Designing a minibinder for a Vibrio tapetis DUF2249 protein

A methionine projects from a helix of the target, a DUF2249 domain-containing protein from Vibrio tapetis, amid prolines, leucines and phenylalanines edged by polar residues. A 94-residue helical minibinder covers this site. All structures here, and all verdicts on whether binding rises, falls or holds, come from computation rather than measurement.

Target: MDLQQVTSLDVSELEPPQPMQLITAALQKLAIGEVVSVKHRRIPFPLFDMLAGRFDYFCDEITSSHYQIYFWQLKDSKAKALAEHLSLNSRSKDQRDLEKLDLEKLALKKLGNHKSSSEHDK

Starting binder: SKSKINVDEVIEEFNDKFVPVAKDILSMIDKESLEELKKIFRERMIEDAKELVEMVEDEEEKEKAKEILEDLLKDAEVILVFAIKLKLKERENQ

This is the structural model for those sequences.
């Protein structure tokens, strides 16, 4: 995987307006084949409404206060596949971490049915 | 009618007011400078934010609502400027 195709931002501890400044600056430079990956404390619904028809995105809920968001150019199937790959790798790590915690809590049975909050499948 | 909300509803109510205002401002990009568009946005959204604070039912929660709305206003202006720049780029490429 070529990491130069991914801009990763963690704005979860930044004060407004810095999260939006960083996210929009990254989107302004986003080229075909590239993904912007963002960790944020909340879903930026105003941004999503303003992006309609200009960028594609999806948002994974990690917890009720932590989200992982991916952005790419419209109709960019390569970037979309990259974003899906990044999402799966991130979620697989979280699932392994939960399995380790379960084992530490008296070898509880592995529960492979974690709910996904993915909003876009198409 | 409904004139009371809880603090958890503040973000959704703000977004419901933001989107129509932003779209209206985007329709003015040929008529006004960027600085004038930002001024119009601030004036409209500050008024809406004050109304939302007054709609919060729990008086103790009003200060929390003010903090939330202040943060949302800062973010929303950045988002508006970004949307304006995108629309201007689209017109230059035509």
């Amino acid at each position: 995987m070529d990491l130069q195709q991914v801009t990763s931002l963690d704005v979860s501890e930044l004060e407004p307006p810095q999260p939006m400044q960083l996210i929009t600056a990254a989107l302004q430079k986003l080229a075909i084949g590239e993904v912007v990956s963002v960790k944020h404390r909340r879903i930026p619904f105003p941004l999503f409404d303003m992006l309609a028809g200009r960028f594609d995105y999806f948002c994974d809920e990690i917890t009720s206060s932590h989200y992982q968001i991916y952005f790419w150019q419209l109709k960019d199937s390569k970037a979309k596949a990259l974003a899906e790959h990044l999402s799966l790798n991130s979620r697989s790590k979280d699932q392994r971490d939960l399995e380790k915690l379960d084992l530490e809590k008296l070898a509880l049975k592995k529960l492979g049915n974690h709910k996904s909050s993915s909003e876009h499948d198409k | 009618s409904k004139s009371k909300i809880n603090v958890d509803e503040v973000i959704e109510e703000f977004n419901d007011k933001f989107v129509p205002v932003a779209k209206d401002i985007l329709s003015m990009i040929d008529k006004e400078s960027l600085e004038e568009l930002k001024k119009i946005f601030r004036e409209r959204m500050i008024e809406d934010a004050k109304e939302l604070v007054e709609m919060v039912e729990d008086e103790e929660e009003k200060e929390k609502a003010k903090e939330i709305l202040e943060d949302l206003l800062k973010d929303a202006e950045v988002i508006l400027v970004f949307a304006i720049k995108l629309k201007l780029k689209e017109r230059e490429n035509q």

Each variant is made from the incumbent, the best design so far, and compared with it. Mutations are always in the binder.

(1) How does I79F+F82V fare against the starting design? Far worse, by prediction. Originally, Ile79 rests against target Met20, Pro46, Leu47 and Met50, and Phe82 against Thr24, Leu27, Gln28, Leu51 and Phe55. The variant has no reliable modelled pose, so crowding at 79 and a cavity at 82 are only possible explanations.

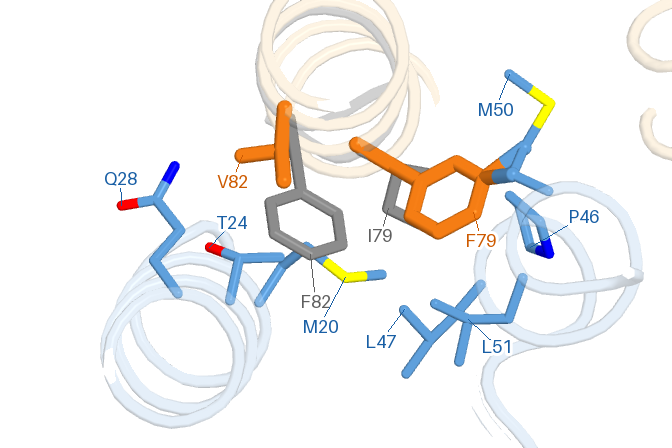
I79F+F82V, with old side chains gray, new ones orange and target residues, including Met20, Met50 and Leu51, blue. Dashes in these pictures mark polar contacts in a single prediction; the text follows the consensus of the predictions, so the two can differ.

(2) Is binding preserved in D75F+E90D? No, predicted binding is reduced. Phe75 keeps the aspartate's contacts with target Pro16 and Met20 and adds Pro17, Pro19 and Arg42, while Asp90 retains the salt bridge to target Arg54. The extra contacts do not explain the loss.

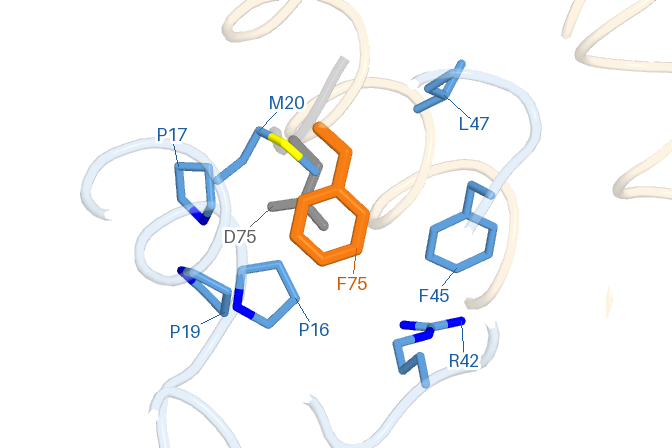
D75F near target Pro16, Pro17, Pro19, Met20 and Arg42.

(3) Would you expect N15F+D71L to loosen the hold? Yes, it is predicted to loosen greatly. Phe15 keeps target Pro46 but loses the asparagine's contact with Phe45 and hydrogen bond to Asp49. Leu71 still meets target Pro16 and removes a like charge near Glu15. The ring may suit this partly polar edge poorly, though neither mutation is isolated.

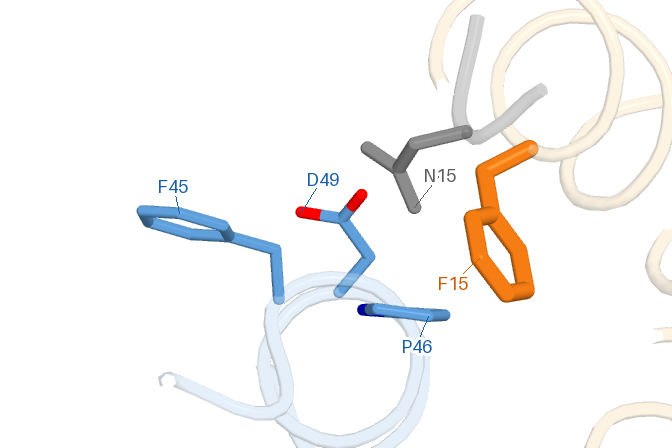
N15F near target Phe45, Pro46 and Asp49.

(4) Gain, loss or no change from F82Y+A83V? A predicted loss. Tyr82 keeps most of the phenylalanine's neighbours but loses target Phe55, and Val83 presses on target Met50, which alanine only grazed. Either a hydroxyl in an oily pocket or added bulk beside Met50 could be responsible.

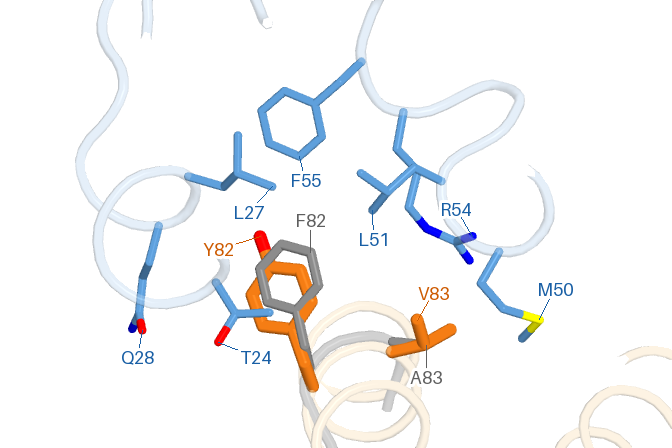
F82Y+A83V near target Leu27, Met50, Leu51 and Phe55.

(5) Is the interaction likely to be reinforced by V10A+K89R? Yes, likely reinforced, and this variant becomes the incumbent. Position 10 stays clear of the target, Arg89 merely brushes target Gln28 as lysine did, and binder Asn15 loses its hydrogen bond to Asp49. These contacts leave the gain unexplained.

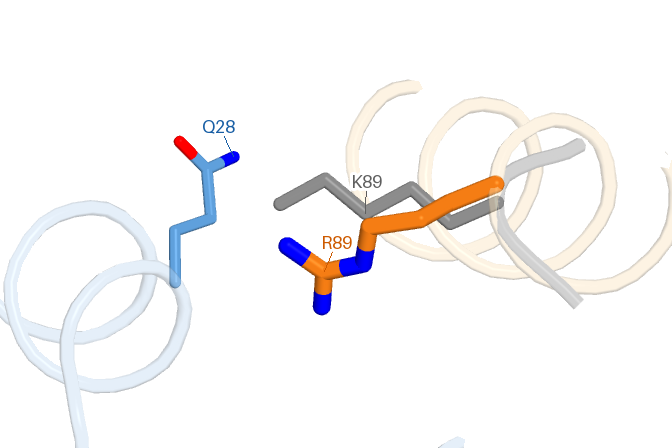
K89R near target Gln28.

(6) What happens when the binder carries M55N+A76M? Binding probably improves, and both mutations are carried forward. Position 55 remains off the interface, but Met76 reaches target Pro46, which alanine did not, and binder Val19 gains target Met50. A flexible nonpolar chain covering the proline ring plausibly helps, although M55N may contribute.

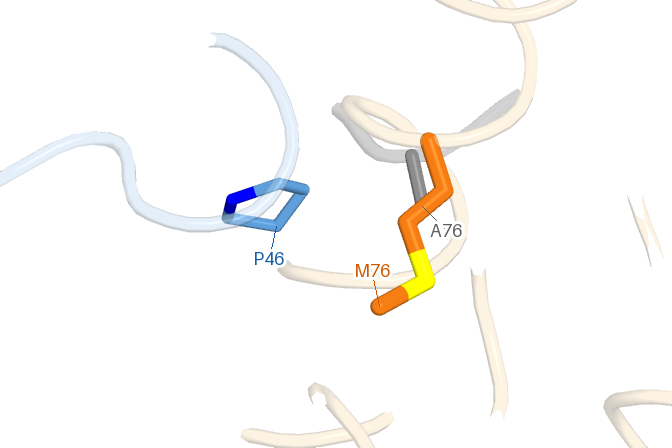
A76M near target Pro46.

(7) How does I5N+K74M compare with the incumbent? About equally in the model, so the incumbent stays. Loop position 5 makes no lasting contact either way. Met74 lies against target Pro16 and Pro17 as lysine did, suggesting that chain length matters more than charge here. Binder Asp75 loses target Pro16, and Phe82 loses Leu51.

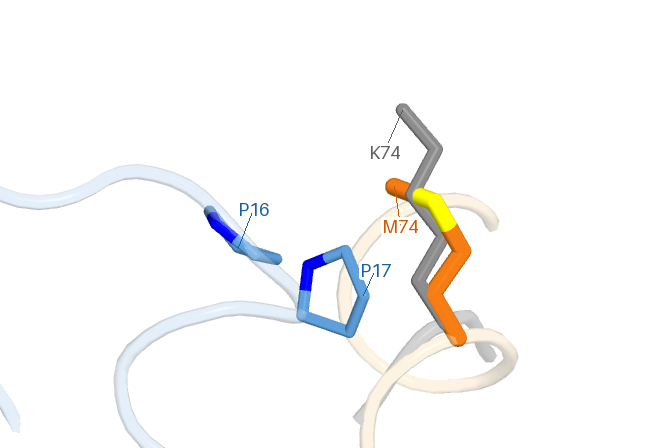
K74M near target Pro16 and Pro17.

(8) Does binding survive N6Q+D71S? Yes, it is predicted to be essentially preserved. Position 6 stays away from the target. Ser71 keeps target Pro16 and removes the negative charge near Glu15, so that repulsion seems to cost little.

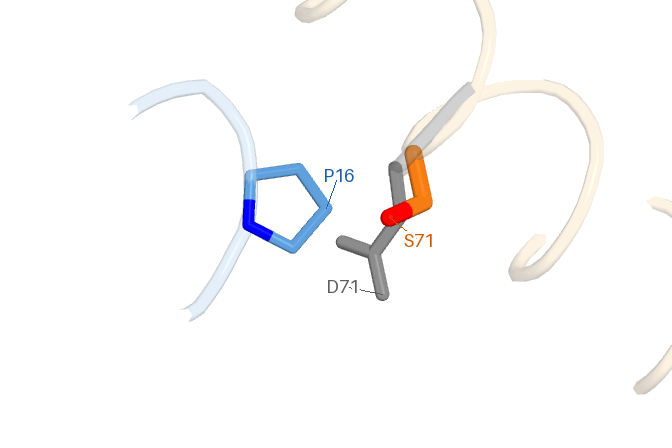
D71S near target Pro16.

(9) Should F18M+F82L loosen the binder's grip? Yes, the modelled grip loosens. Met18 gives up the ring's contacts with target Pro46 and Met50, and Leu82 falls short of Leu51 and Phe55. Binder Met76 gains target Met50 and Val78 gains Thr24, while Val19 loses Met50. Losing both aromatic rings probably thins the hydrophobic contact.

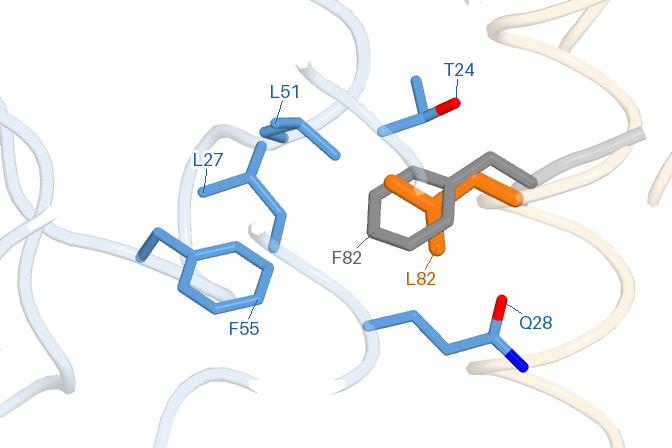
F82L near target Thr24, Leu27, Gln28, Leu51 and Phe55.

(10) Does E57D+D71E bring gain, loss or no change? No predicted change. Loop position 57 stays off the target, and Glu71, like aspartate, touches target Pro16 with its charge near Glu15. The chemistry is much the same.

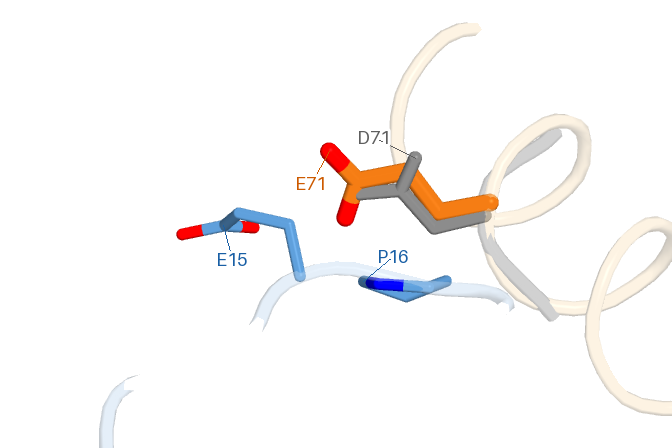
D71E near target Glu15 and Pro16.

(11) Is D58E+I79S likely to strengthen the interaction? No, it is likely left as is. Position 58 remains out of contact. Ser79 keeps target Pro46 and Met50, loses Met20, and trades packing on Leu47 for a hydrogen bond to its backbone. Binder Ala83 settles onto Met50 as Val19 leaves it. The new bond may offset the lost nonpolar surface.

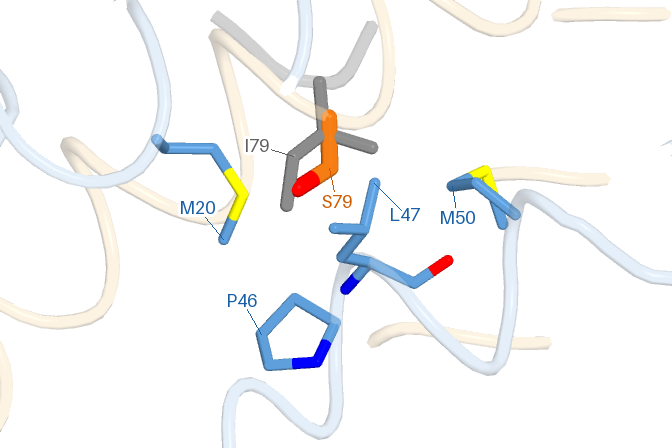
I79S near target Met20, Pro46, Leu47 and Met50.

(12) What becomes of binding with R89A+E90D? It probably stays level. In the incumbent, Arg89 hydrogen-bonds to the backbone of target Gln28; alanine cannot, so that bond appears dispensable. Asp90 keeps the salt bridge to target Arg54, which suggests looking to D75F for the loss in variant 2.

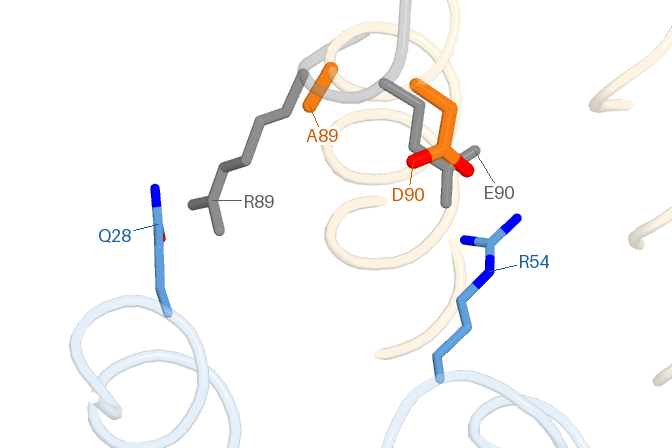
R89A+E90D near target Gln28 and Arg54.

(13) How does V78I+E90A fare against the incumbent? About equally, by prediction. Ile78 meets target Pro17, Met20 and Gln21 just as valine does. Ala90 gives up the salt bridge to target Arg54, which probably contributes little, as is common for exposed ion pairs.

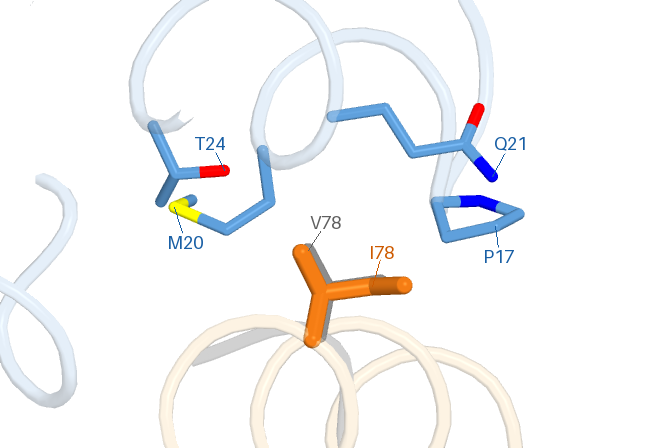
V78I near target Pro17, Met20, Gln21 and Thr24.

(14) Is binding maintained in E63K+A83G? It is predicted to be maintained and improved, making this the incumbent. Position 63 has no lasting target contact, and Gly83, like alanine, only skims target Met50. Binder Leu26 now meets Met50, while Val19 and Ala22 leave it. Removing a methyl group may let the helices resettle, but the charge reversal could also matter.

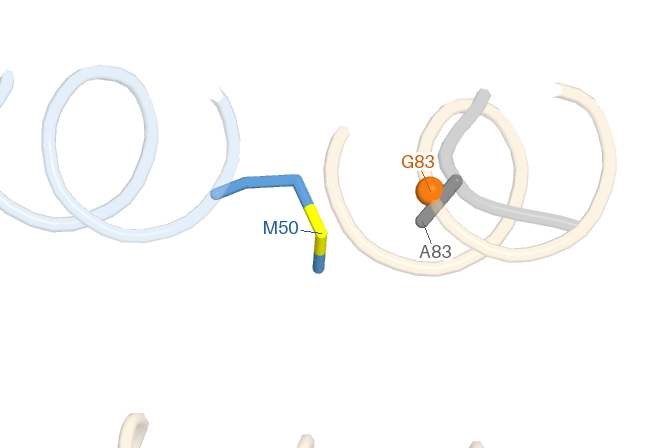
A83G near target Met50.

(15) Would I79T+F82H be expected to loosen the hold? Yes, severely in the model. Thr79 loses target Met20 and Pro46, and His82 keeps only polar Thr24 and Gln28, leaving Leu27, Leu51 and Phe55. Binder Asn15 also loses Pro46, and Leu86 loses Phe55. Making both central side chains smaller and more polar probably leaves the oily surface poorly covered.

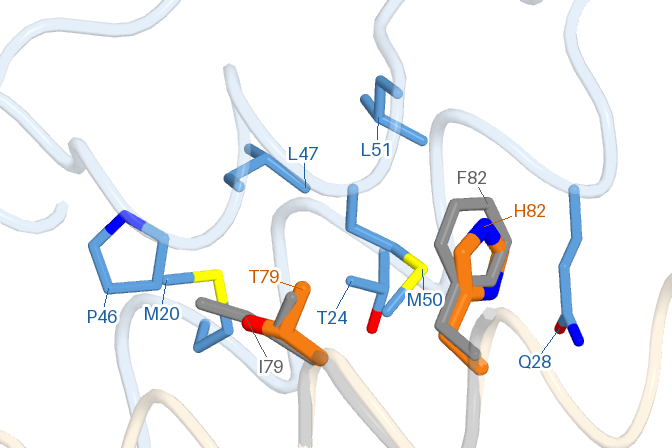
I79T+F82H near target Met20, Thr24, Gln28, Pro46 and Leu51.

(16) Gain, loss or neither from F82L+K85H? Neither, as computed. Leu82 loses target Leu27, Leu51 and Phe55, but His85 hydrogen-bonds to Gln28, which lysine hardly reached. That bond may compensate, or leucine may be tolerable and the loss in variant 9 owe more to F18M.

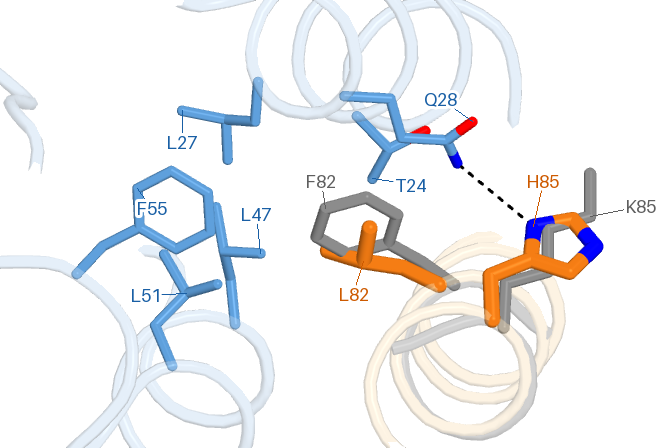
F82L+K85H near target Leu27, Gln28, Leu51 and Phe55.

(17) Is I79N+L86I likely to reinforce the interaction? No, it is likely to be badly undermined. Asn79 loses target Met50 and shows no backbone hydrogen bond like serine's. Ile86 keeps the leucine's contact with target Arg54 but loses Phe55, and binder Leu26 leaves Met50. An unpaired amide among oily residues may be costly, though L86I could share the blame.

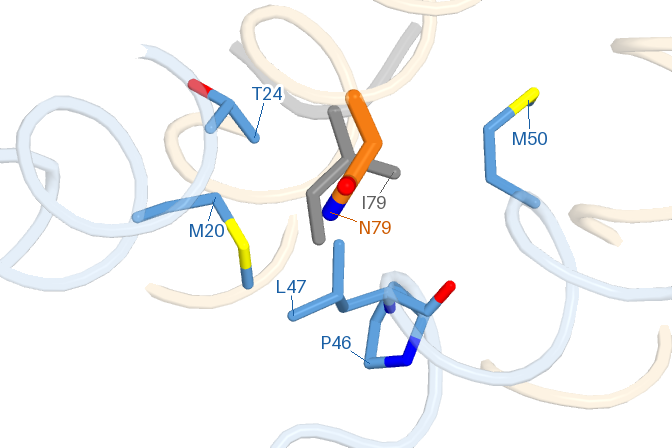
I79N near target Met20, Pro46, Leu47 and Met50.

(18) What happens to binding with L26R+L86F? It probably deteriorates. Arg26 still touches target Met50, Phe86 still touches Arg54 and Phe55, and binder Val78 gains Pro17. The contacts offer no clear cause; a charge beside methionine or a bulkier ring may fit less well.

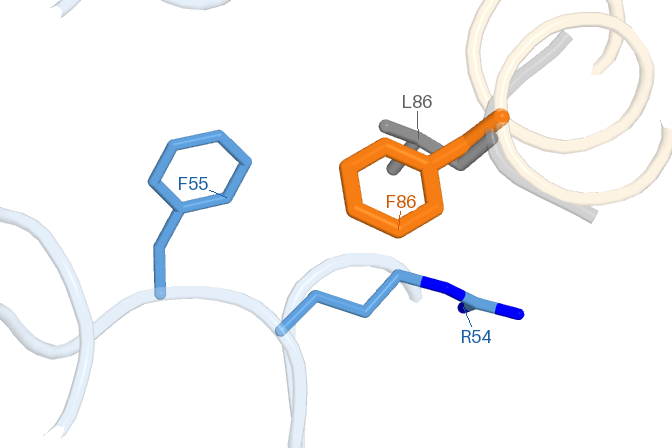
L86F near target Arg54 and Phe55.

The best design overall is variant 14, which carries V10A+M55N+E63K+A76M+A83G+K89R. It has a confidently modelled interface and is predicted to bind far better than the start.

Final binder: SKSKINVDEAIEEFNDKFVPVAKDILSMIDKESLEELKKIFRERMIEDAKELVENVEDEEEKKKAKEILEDLLKDMEVILVFGIKLKLRERENQ

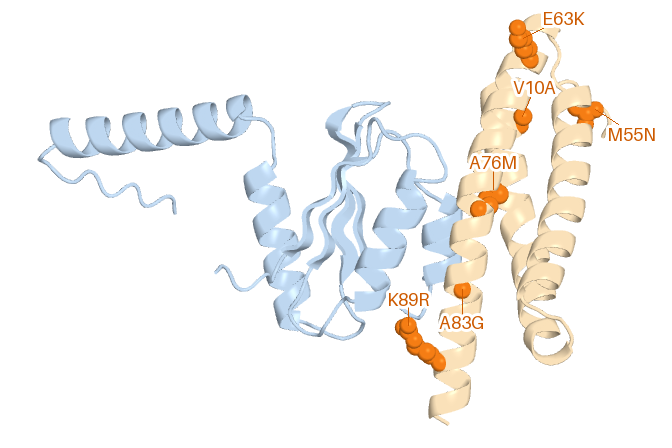
The final complex, with the target pale blue, the binder pale orange and side chains that differ from the start as orange spheres.

What does this target want from a binder? The predictions favor nonpolar cover centred on the binder's third helix: Ile79 among target Met20, Pro46, Leu47 and Met50, Phe82 reaching Leu27, Leu51 and Phe55, and Leu86 against Arg54 and Phe55. From the first helix, Phe18 and Leu26 close over Met50, with Asn15 beside Pro46. Methionine at 76 and glycine at 83 are favored too, although each arrived with a second mutation.

The rim is more forgiving: predicted binding holds with serine or glutamate at 71, methionine at 74, isoleucine at 78, and alanine at 89 or 90. Serine at 79 and leucine at 82 break even only in variants that add a hydrogen bond. With the caution that all were tried in pairs, the predictions argue against changing 79 and 82 together, an amide at 79, tyrosine at 82, valine at 83, methionine at 18, arginine at 26, isoleucine at 86, and phenylalanine at 15, 75 or 86.